Q: The target is a fungal nucleoside 2-deoxyribosyltransferase: MAQTKSQVIYAPSEDAPRGVKSVFLAGTTNKVDPSDWRETLSTSLSGLPVTIYNPYRPDWDSSWREDIDFPPYREQVEWELDKQDKADIVVIYFHPATQAPVSLLELGICARVPGKVIVVCPEGYWKRGNVQIVCKKYEVEMVDNVDALRDAIMKRLPVRS

The starting binder is an antibody Fv: VH: QVKLVQSGAEVKKPGASVKVSCKASGYTFTEHIIAWVRQAPGQGLEWIGEIKPSTGKTNYAQKFQGRATMTADTSTSTVYMELSSLRSEDTAVYYCARRDRKTYAFDVWGQGTTVTVSS VL: DIQMTQSPSSLSASVGDRVTITCQASQDIRDYLNWYQQKPGKAPKLLIYYAKNLQSGVPSRFSGSGSGTDYTFTISSLQPEDIATYYCQQFYSLPMTFGGGTKVEIK

Modelled complex:
């Protein structure tokens, strides 16, 4: 039975999703920002029956190898890919202070699935034009900020009786 | 109490296959990888490979690639390891071990299954 | 594959002695190394993870140290129940590999 509150599943948890829809929070953050867009969005969705996949790991070691034969890295990437495949909605936020090469790759993988992706790509992102053109071609919804992102997600939830 | 319980000893002829089971209890089966490690008589420990129960994804040491097959049954919390084309040098005790998702260490081990390959 | 060279292969010591076992990796493994104890006829048991962290329930006489390619396992005061074979194991790179083991006996 679906929950009446949101559920947040952090990497690397394999908890079963309980929401009527699921949302994966892809994209990038910048440590100098006063707030994390994932946390802001998650809070704004807290009263909705959604499952949120958040790739954040507090135990992530920035010195870890990024190689296929290193278990912590491989397992994190595989978790992210698996949950992106299973999620109903993939959100990709392109923080303008980041190059976000993995987020560009994820856009390419997910954009071919109609209705799956919602993009936030603020002014200043170094490849914004390319992102805009890709989204236009594949009819990917682009929104301006986290409030609009919440609204776009709400429109995709089933109607209550 | 976290436990891994393995199937009983096997005696096989060269060229046959063996399938060893490892039943987990006392924890959420899908949250931890299960590895297989063997030990030939009087010898050290050798990692064969591992399986992620939630997805069935496997990794094998190159030496066992093509001969070892690991599967997981989440409904019974059981992992299986099948080794084909057995040779006398496959005679060993075969262990399953849980790899802790936080430390990446083998924190829980099965009791071992003796596999003897002889003509 | 990363080769783990463990020494000595065996040793005998008296109760109360300090015992030291070394493990050398064929390349830098950045502390991604564990130590296990295996008593005769039993499965291995985790003692130390991440080179120097004591597993829950393991006596404080066991410790690990080292870095890079060179790692050390120490029993500060050997006890009769410590008769076992000890193995290092790296998880820096797949396939995971173990040292050859060190058999510890009481004189």
């Amino acid at each position: 039975m679906a929950q009446t509150k949101s559920q947040v599943i952090y990497a690397p948890s394999e908890d079963a999703p309980r929401g009527v829809k699921s949302v994966f929070l892809a994209g990038t953050t910048n440590k100098v920002d006063p707030s994390d867009w994932r946390e802001t969005l998650s809070t704004s969705l807290s009263g909705l029956p959604v499952t949120i996949y958040n790739p954040y790991r507090p135990d992530w070691d920035s010195s870890w190898r990024e190689d296929i034969d290193f278990p912590p890295y491989r397992e994190q990437v595989e978790w992210e890919l698996d949950k992106q495949d299973k999620a109903d909605i993939v959100v990709i936020y392109f923080h303008p202070a980041t190059q976000a090469p993995v987020s560009l790759l994820e856009l390419g993988i997910c954009a071919r699935v109609p209705g799956k992706v919602i993009v936030v790509c603020p002014e200043g992102y170094w490849k914004r034009g390319n992102v805009q053109i890709v989204c236009k071609k594949y009819e990917v919804e682009m929104v301006d900020n986290v409030d609009a992102l919440r609204d776009a997600i709400m429109k995709r939830l089933p109607v209550r009786s | 109490q976290v436990k891994l319980v393995q199937s009983g000893a096997e005696v096989k002829k060269p060229g046959a296959s063996v399938k060893v089971s490892c039943k987990a209890s006392g924890y959420t089966f899908t949250e931890h990888i299960i590895a297989w490690v063997r030990q030939a008589p009087g010898q050290g420990l050798e990692w064969i490979g591992e399986i992620k129960p939630s997805t069935g994804k496997t990794n094998y040491a190159q030496k066992f690639q093509g001969r070892a097959t690991m599967t997981a049954d989440t409904s019974t919390s059981t992992v299986y390891m099948e080794l084909s084309s057995l040779r006398s040098e496959d005679t060993a005790v075969y262990y399953c071990a849980r790899r802790d998702r936080k430390t990446y260490a083998f924190d829980v081990w099965g009791q071992g299954t003796t596999v003897t390959v002889s003509s | 594959d990363i080769q783990m060279t463990q020494s000595p292969s065996s040793l005998s010591a008296s109760v109360g002695d300090r015992v030291t076992i070394t493990c050398q990796a064929s390349q830098d493994i950045r502390d991604y190394l564990n130590w296990y104890q295996q008593k005769p006829g039993k499965a291995p048991k985790l003692l130390i993870y991440y080179a120097k962290n004591l597993q829950s329930g393991v006596p404080s006489r066991f410790s690990g140290s080292g870095s890079g390619t060179d790692y050390t396992f120490t029993i500060s005061s050997l006890q009769p129940e410590d008769i076992a074979t000890y193995y290092c194991q790296q998880f820096y790179s797949l396939p995971m590999t173990f040292g050859g083991g060190t058999k510890v006996e009481i004189k």

Where do they meet?

A: The site spans target loops carrying Glu14, Asp15, Arg65, Asp69 and Phe70, and helical residues including Pro71, Pro72, Arg74, Glu75 and Glu78. Binder residues take H: or L: for the heavy or light chain, target residues have no prefix, and numbering is sequential along each chain. All structures and binding effects here are computed, not measured.

Q: Does pairing L:F91M with L:Y92Q gain or lose affinity?

A: It loses a great deal of predicted affinity. L:Phe91 only grazes Phe70 and Pro71, while L:Tyr92 rests against Arg65 and makes a backbone hydrogen bond to it. The variant has no reliable pose, and this step cannot separate the two substitutions.

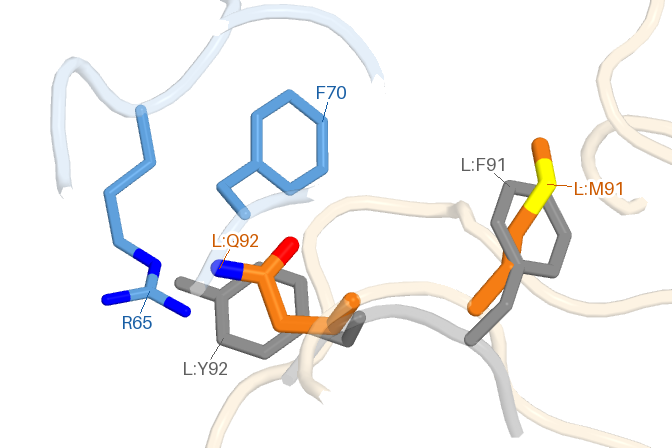
L:F91M and L:Y92Q near Arg65 and Phe70, with old side chains gray, new ones orange and target residues blue. In every panel, a dashed line is a polar contact in that particular model; only those that persist from model to model count as bonds in the text.

Q: Tell me if H:S54Y with L:S93D compromises binding.

A: Yes, severely, in the prediction. H:Ser54 sits against Glu14, and L:Ser93 hydrogen-bonds to Asp69. Tyrosine might crowd the first spot and aspartate repel Asp69, but there is no trustworthy pose to check.

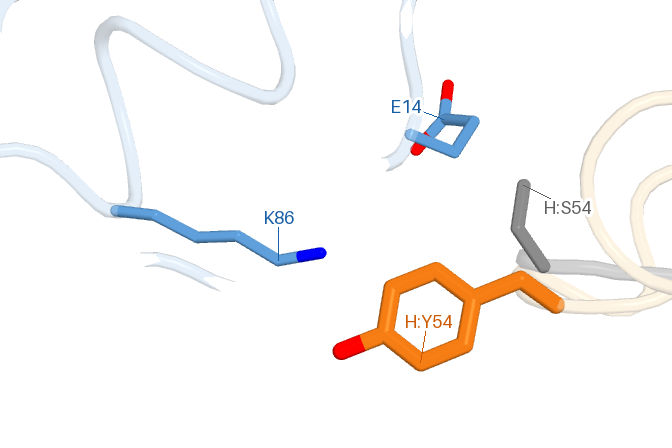
H:S54Y laid onto the parent's pose, beside Glu14 and Lys86.

Q: Does H:Y104H with L:F91P raise, lower or preserve binding?

A: It lowers predicted binding sharply. H:Tyr104 hydrogen-bonds to Arg57 and lies against Pro71 and Pro72. Histidine offers less surface, and proline could distort the loop where L:Phe91 brushes the target, though the variant's placement is uncertain.

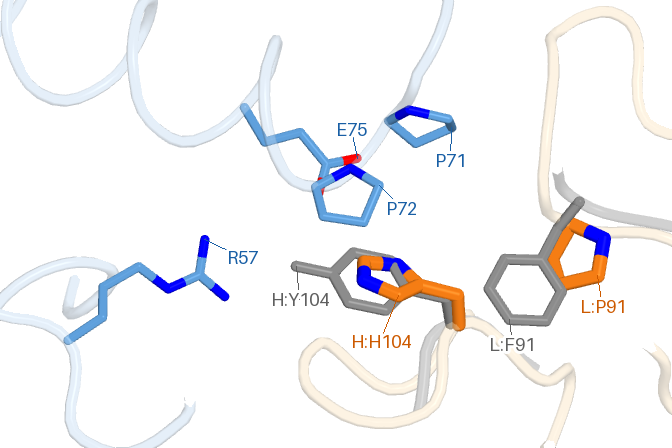
H:Y104H and L:F91P with Arg57, Pro71, Pro72 and Glu75.

Q: Verdict on H:I33Y?

A: Beneficial, as modelled. Both residues pack against Glu75 from the first heavy-chain binding loop, and a broad ring with a polar tip may suit that acidic surface better. Although the salt bridge from H:Lys57 to Glu78 disappears, this variant becomes the parent sequence, the basis for further steps.

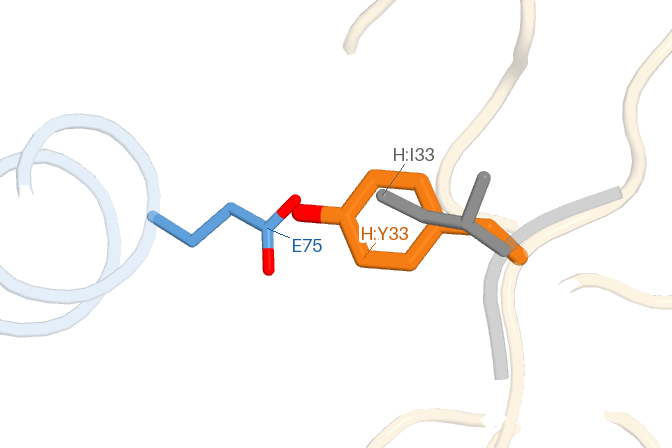
H:I33Y beside Glu75.

Q: Is binding lost with H:R101L?

A: Yes, predicted binding declines steeply. H:Arg101, in the third heavy-chain loop, leans on Pro12, whereas leucine merely skims Arg57. Arginine's reach may be what matters.

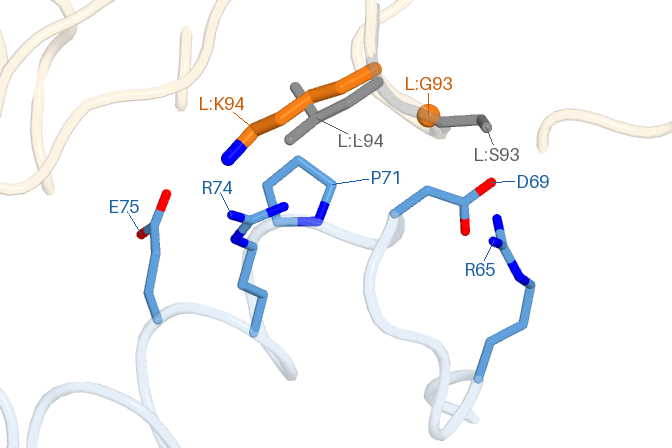
H:R101L with Pro12, Ser13 and Glu14 is discussed above.

Q: Does L:Y32K gain or lose affinity?

A: That order skips a step, so here is the account again from its opening.

---

Q: The target is a fungal nucleoside 2-deoxyribosyltransferase, with the sequences and first four steps as given. Taking the step that follows H:I33Y, is binding lost with L:S93G and L:L94K?

A: Yes, predicted binding declines steeply. L:Ser93 hydrogen-bonds to Asp69, while L:Leu94 pairs backbones with Asp69 and nestles against it and Pro71. No dependable pose emerges. Glycine may loosen the loop, and lysine may fit the proline's nonpolar surface poorly.

Q: And H:R101L is compared with that same parent sequence?

A: Yes, its large predicted loss is relative to the H:I33Y design, so H:Arg101 stays.

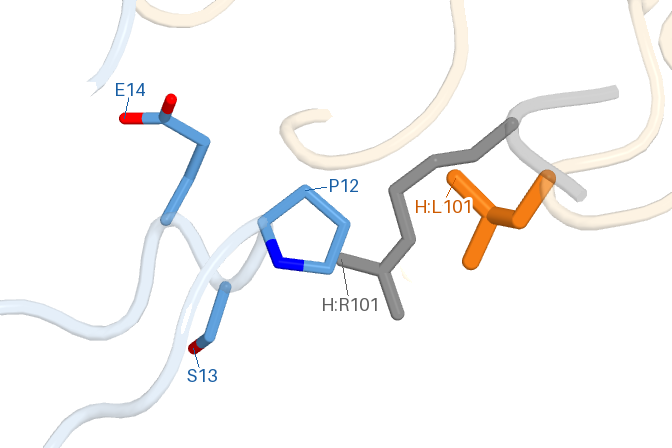
H:R101L near Pro12, Ser13 and Glu14.

Q: And the affinity of L:Y32K?

A: It loses predicted affinity. Lysine keeps the packing on Phe70 but drops tyrosine's hydrogen bond to Trp64. Bonds from H:Ser54 to Glu14 and L:Arg30 to Ser63 also vanish, suggesting the ring helps seat the binder.

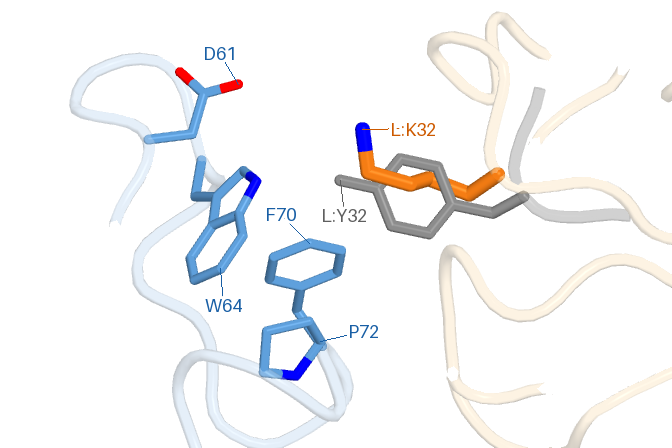
L:Y32K with Asp61, Trp64, Phe70 and Pro72.

Q: Tell me if L:Y92L compromises binding.

A: Yes, modelled binding is badly compromised. In this parent, L:Tyr92 lies against both Arg65 and Phe70, natural partners for an aromatic ring. Leucine yields no convincing pose, so hydrophobicity alone seems insufficient.

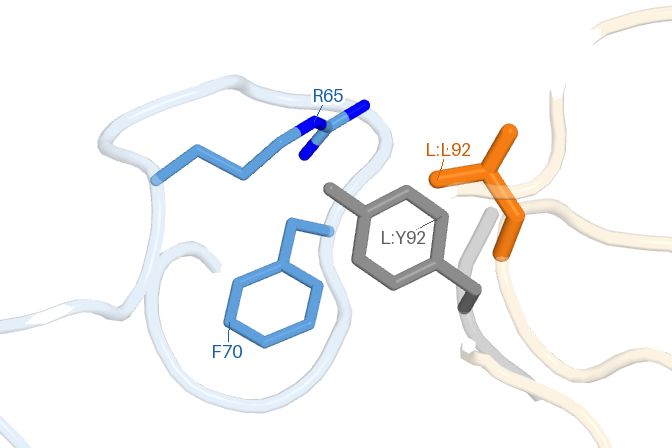
L:Y92L beside Arg65 and Phe70.

Q: Does H:S54T with H:N59K raise, lower or preserve binding?

A: It lowers expected binding greatly. H:Ser54 hydrogen-bonds to Glu14, and H:Asn59 to Arg74. Lysine could repel that arginine and threonine's methyl could intrude, but the pose is unresolved and neither is isolated.

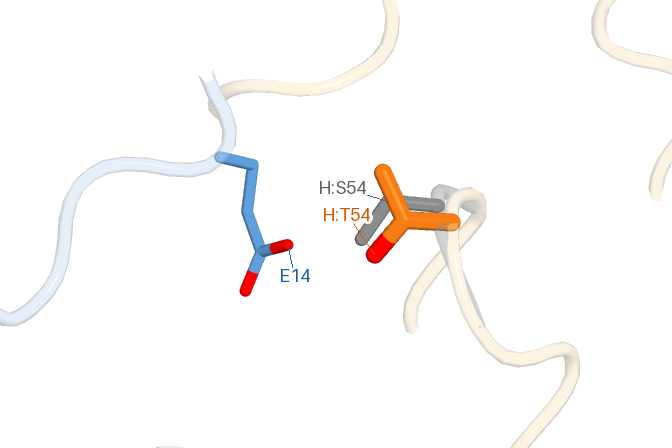
H:S54T beside Glu14.

Q: Verdict on H:K52R with L:Y92M?

A: Strongly detrimental, by prediction, with no settled pose. H:Lys52 forms a salt bridge with Glu14, and arginine keeps the charge but changes its shape. Methionine removes the ring facing Arg65 and Phe70. Either could be responsible.

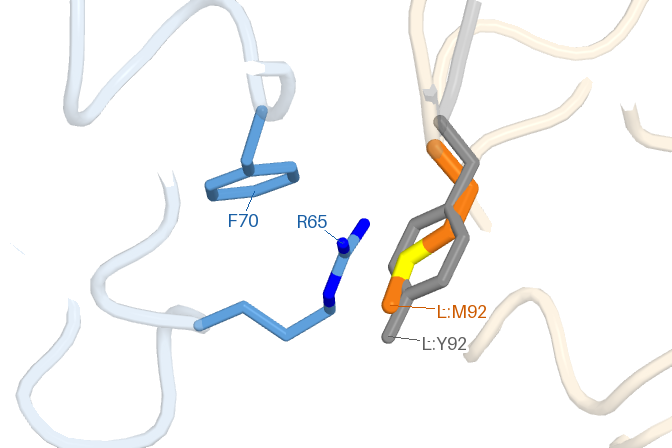
L:Y92M beside Arg65 and Phe70.

Q: Is binding lost with H:Y104M?

A: Yes, computed binding falls a long way, and the variant cannot be placed reliably. H:Tyr104 covers Pro71 and Pro72. Prolines stack well on aromatic faces, which flexible methionine probably cannot imitate.

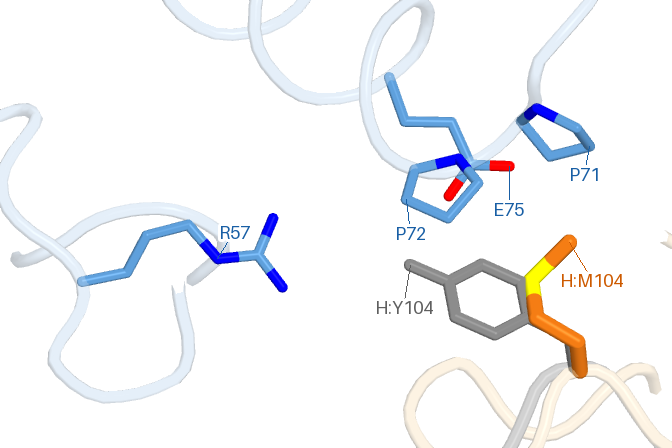
H:Y104M laid onto the parent's pose, with Arg57, Pro71, Pro72 and Glu75.

Q: Does H:E31Q gain or lose affinity?

A: It gains predicted affinity. H:Glu31 has no stable contact in the parent, and in the starting design it sits near the similarly charged Asp15. Glutamine packs against Glu14 and hydrogen-bonds to its backbone and to Asp15. A neutral donor plausibly suits this acidic loop, and H:E31Q joins the parent sequence.

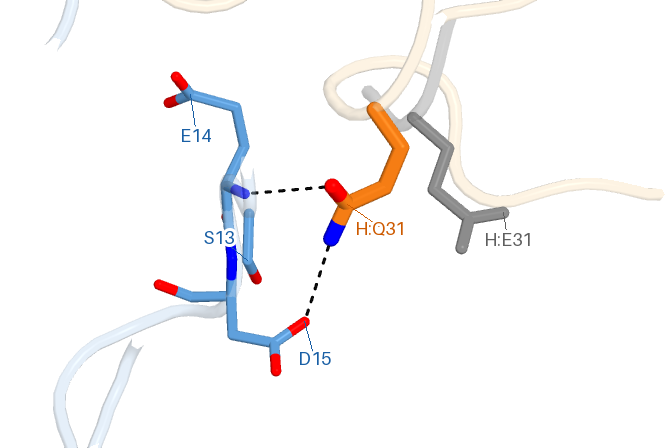
H:E31Q with Ser13, Glu14 and Asp15.

Q: Tell me if L:S93A compromises binding.

A: No, predicted binding is about the same. Alanine gives up the hydrogen bond to Asp69 and only brushes the target. H:Lys57 regains its salt bridge with Glu78, perhaps compensating, though it also nears the positive Arg74. The parent keeps serine.

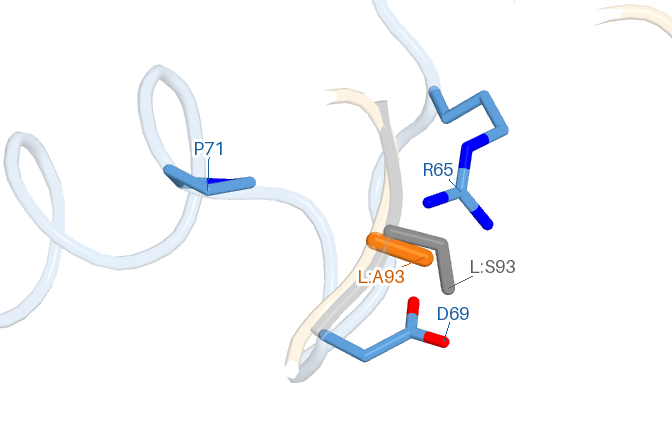
L:S93A with Arg65, Asp69 and Pro71.

Q: Does L:R30H raise, lower or preserve binding?

A: It roughly preserves it, as modelled. Arginine's hydrogen bonds to Ser63 go and histidine finds no lasting partner, but L:Tyr92 gains a hydrogen bond to Arg65, which may offset that. The substitution is not carried forward.

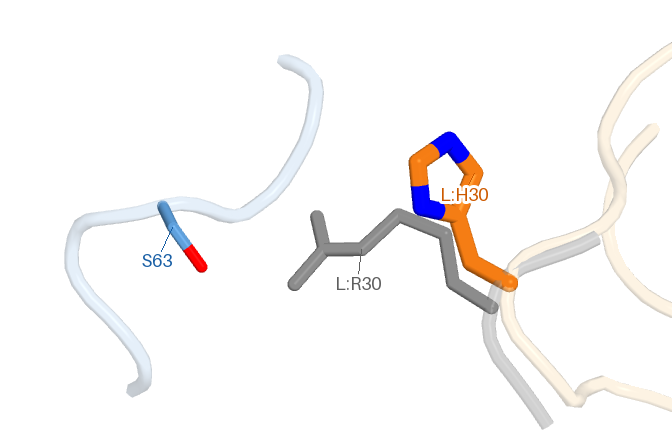
L:R30H near Ser63.

Q: Verdict on H:S54G?

A: Detrimental, in the prediction. Serine touches Glu14 and hydrogen-bonds to it, while glycine holds no contact. The small hydroxyl appears useful here.

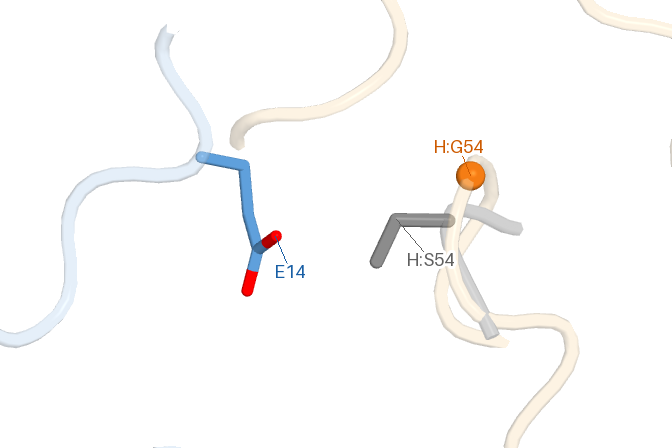
H:S54G near Glu14.

Q: Is binding lost with L:Y92I?

A: Yes, expected binding drops sharply. Isoleucine retains the backbone bond to Arg65 and the packing on Arg65 and Phe70, so its own contacts don't explain the drop. However, L:Ser93 loses its hydrogen bond to Asp69 and L:Leu94 its packing there, suggesting that tyrosine helps position the loop.

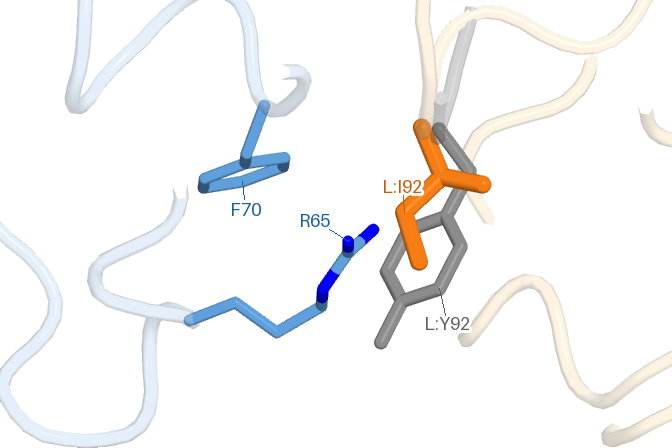
L:Y92I beside Arg65 and Phe70.

Q: Does H:K57I with L:S93F gain or lose affinity?

A: It gains predicted affinity, and both are kept. H:Lys57 has no steady partner in the parent, whereas isoleucine rests on Glu78. L:Phe93 trades serine's bond to Asp69 for packing against Arg65. Elsewhere, H:Tyr104 gains a hydrogen bond to Glu75, and H:Glu50 no longer sits close to that like charge. Better packing and less repulsion may both help, but neither substitution can be credited alone.

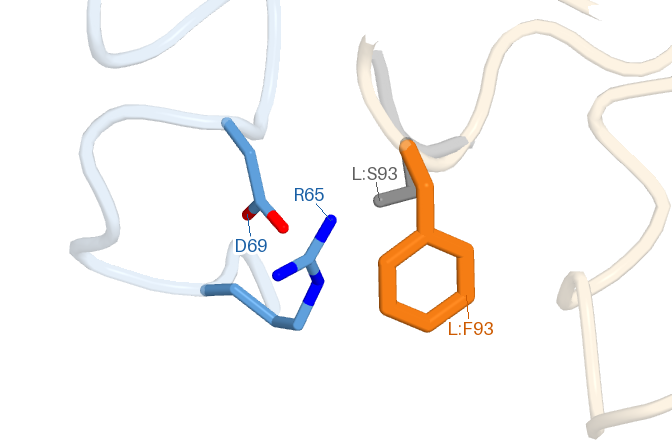
L:S93F with Arg65 and Asp69.

Q: Which design is best overall?

A: The one combining H:E31Q, H:I33Y, H:K57I and L:S93F, predicted to bind far better than the start, with a confidently modelled interface: VH: QVKLVQSGAEVKKPGASVKVSCKASGYTFTQHYIAWVRQAPGQGLEWIGEIKPSTGITNYAQKFQGRATMTADTSTSTVYMELSSLRSEDTAVYYCARRDRKTYAFDVWGQGTTVTVSS VL: DIQMTQSPSSLSASVGDRVTITCQASQDIRDYLNWYQQKPGKAPKLLIYYAKNLQSGVPSRFSGSGSGTDYTFTISSLQPEDIATYYCQQFYFLPMTFGGGTKVEIK

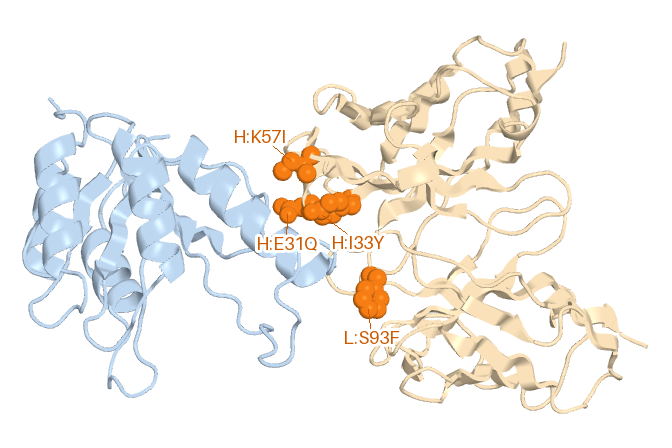
The final complex, with the target pale blue, the binder pale orange and side chains that differ from the start as orange spheres.

Q: What does this target want from a binder?

A: The predictions favor aromatic rings: H:Tyr33 on Glu75, H:Tyr104 over Pro71 and Pro72, L:Tyr32 by Trp64 and Phe70, and L:Tyr92 against Arg65 and Phe70. Around Glu14 and Asp15 they favor hydrogen-bond donors and positive charge, supplied by H:Gln31, H:Ser54 and H:Lys52, with H:Arg101 reaching Pro12. H:Ile57 and L:Phe93 add packing as a pair, while H:Asn59 and L:Leu94 hold Arg74 and Asp69, though neither is varied alone. L:30 and L:93 tolerate some change.

They argue against non-aromatic replacements at H:104, L:32 or L:92, an acidic residue at H:31, glycine at H:54 and leucine at H:101.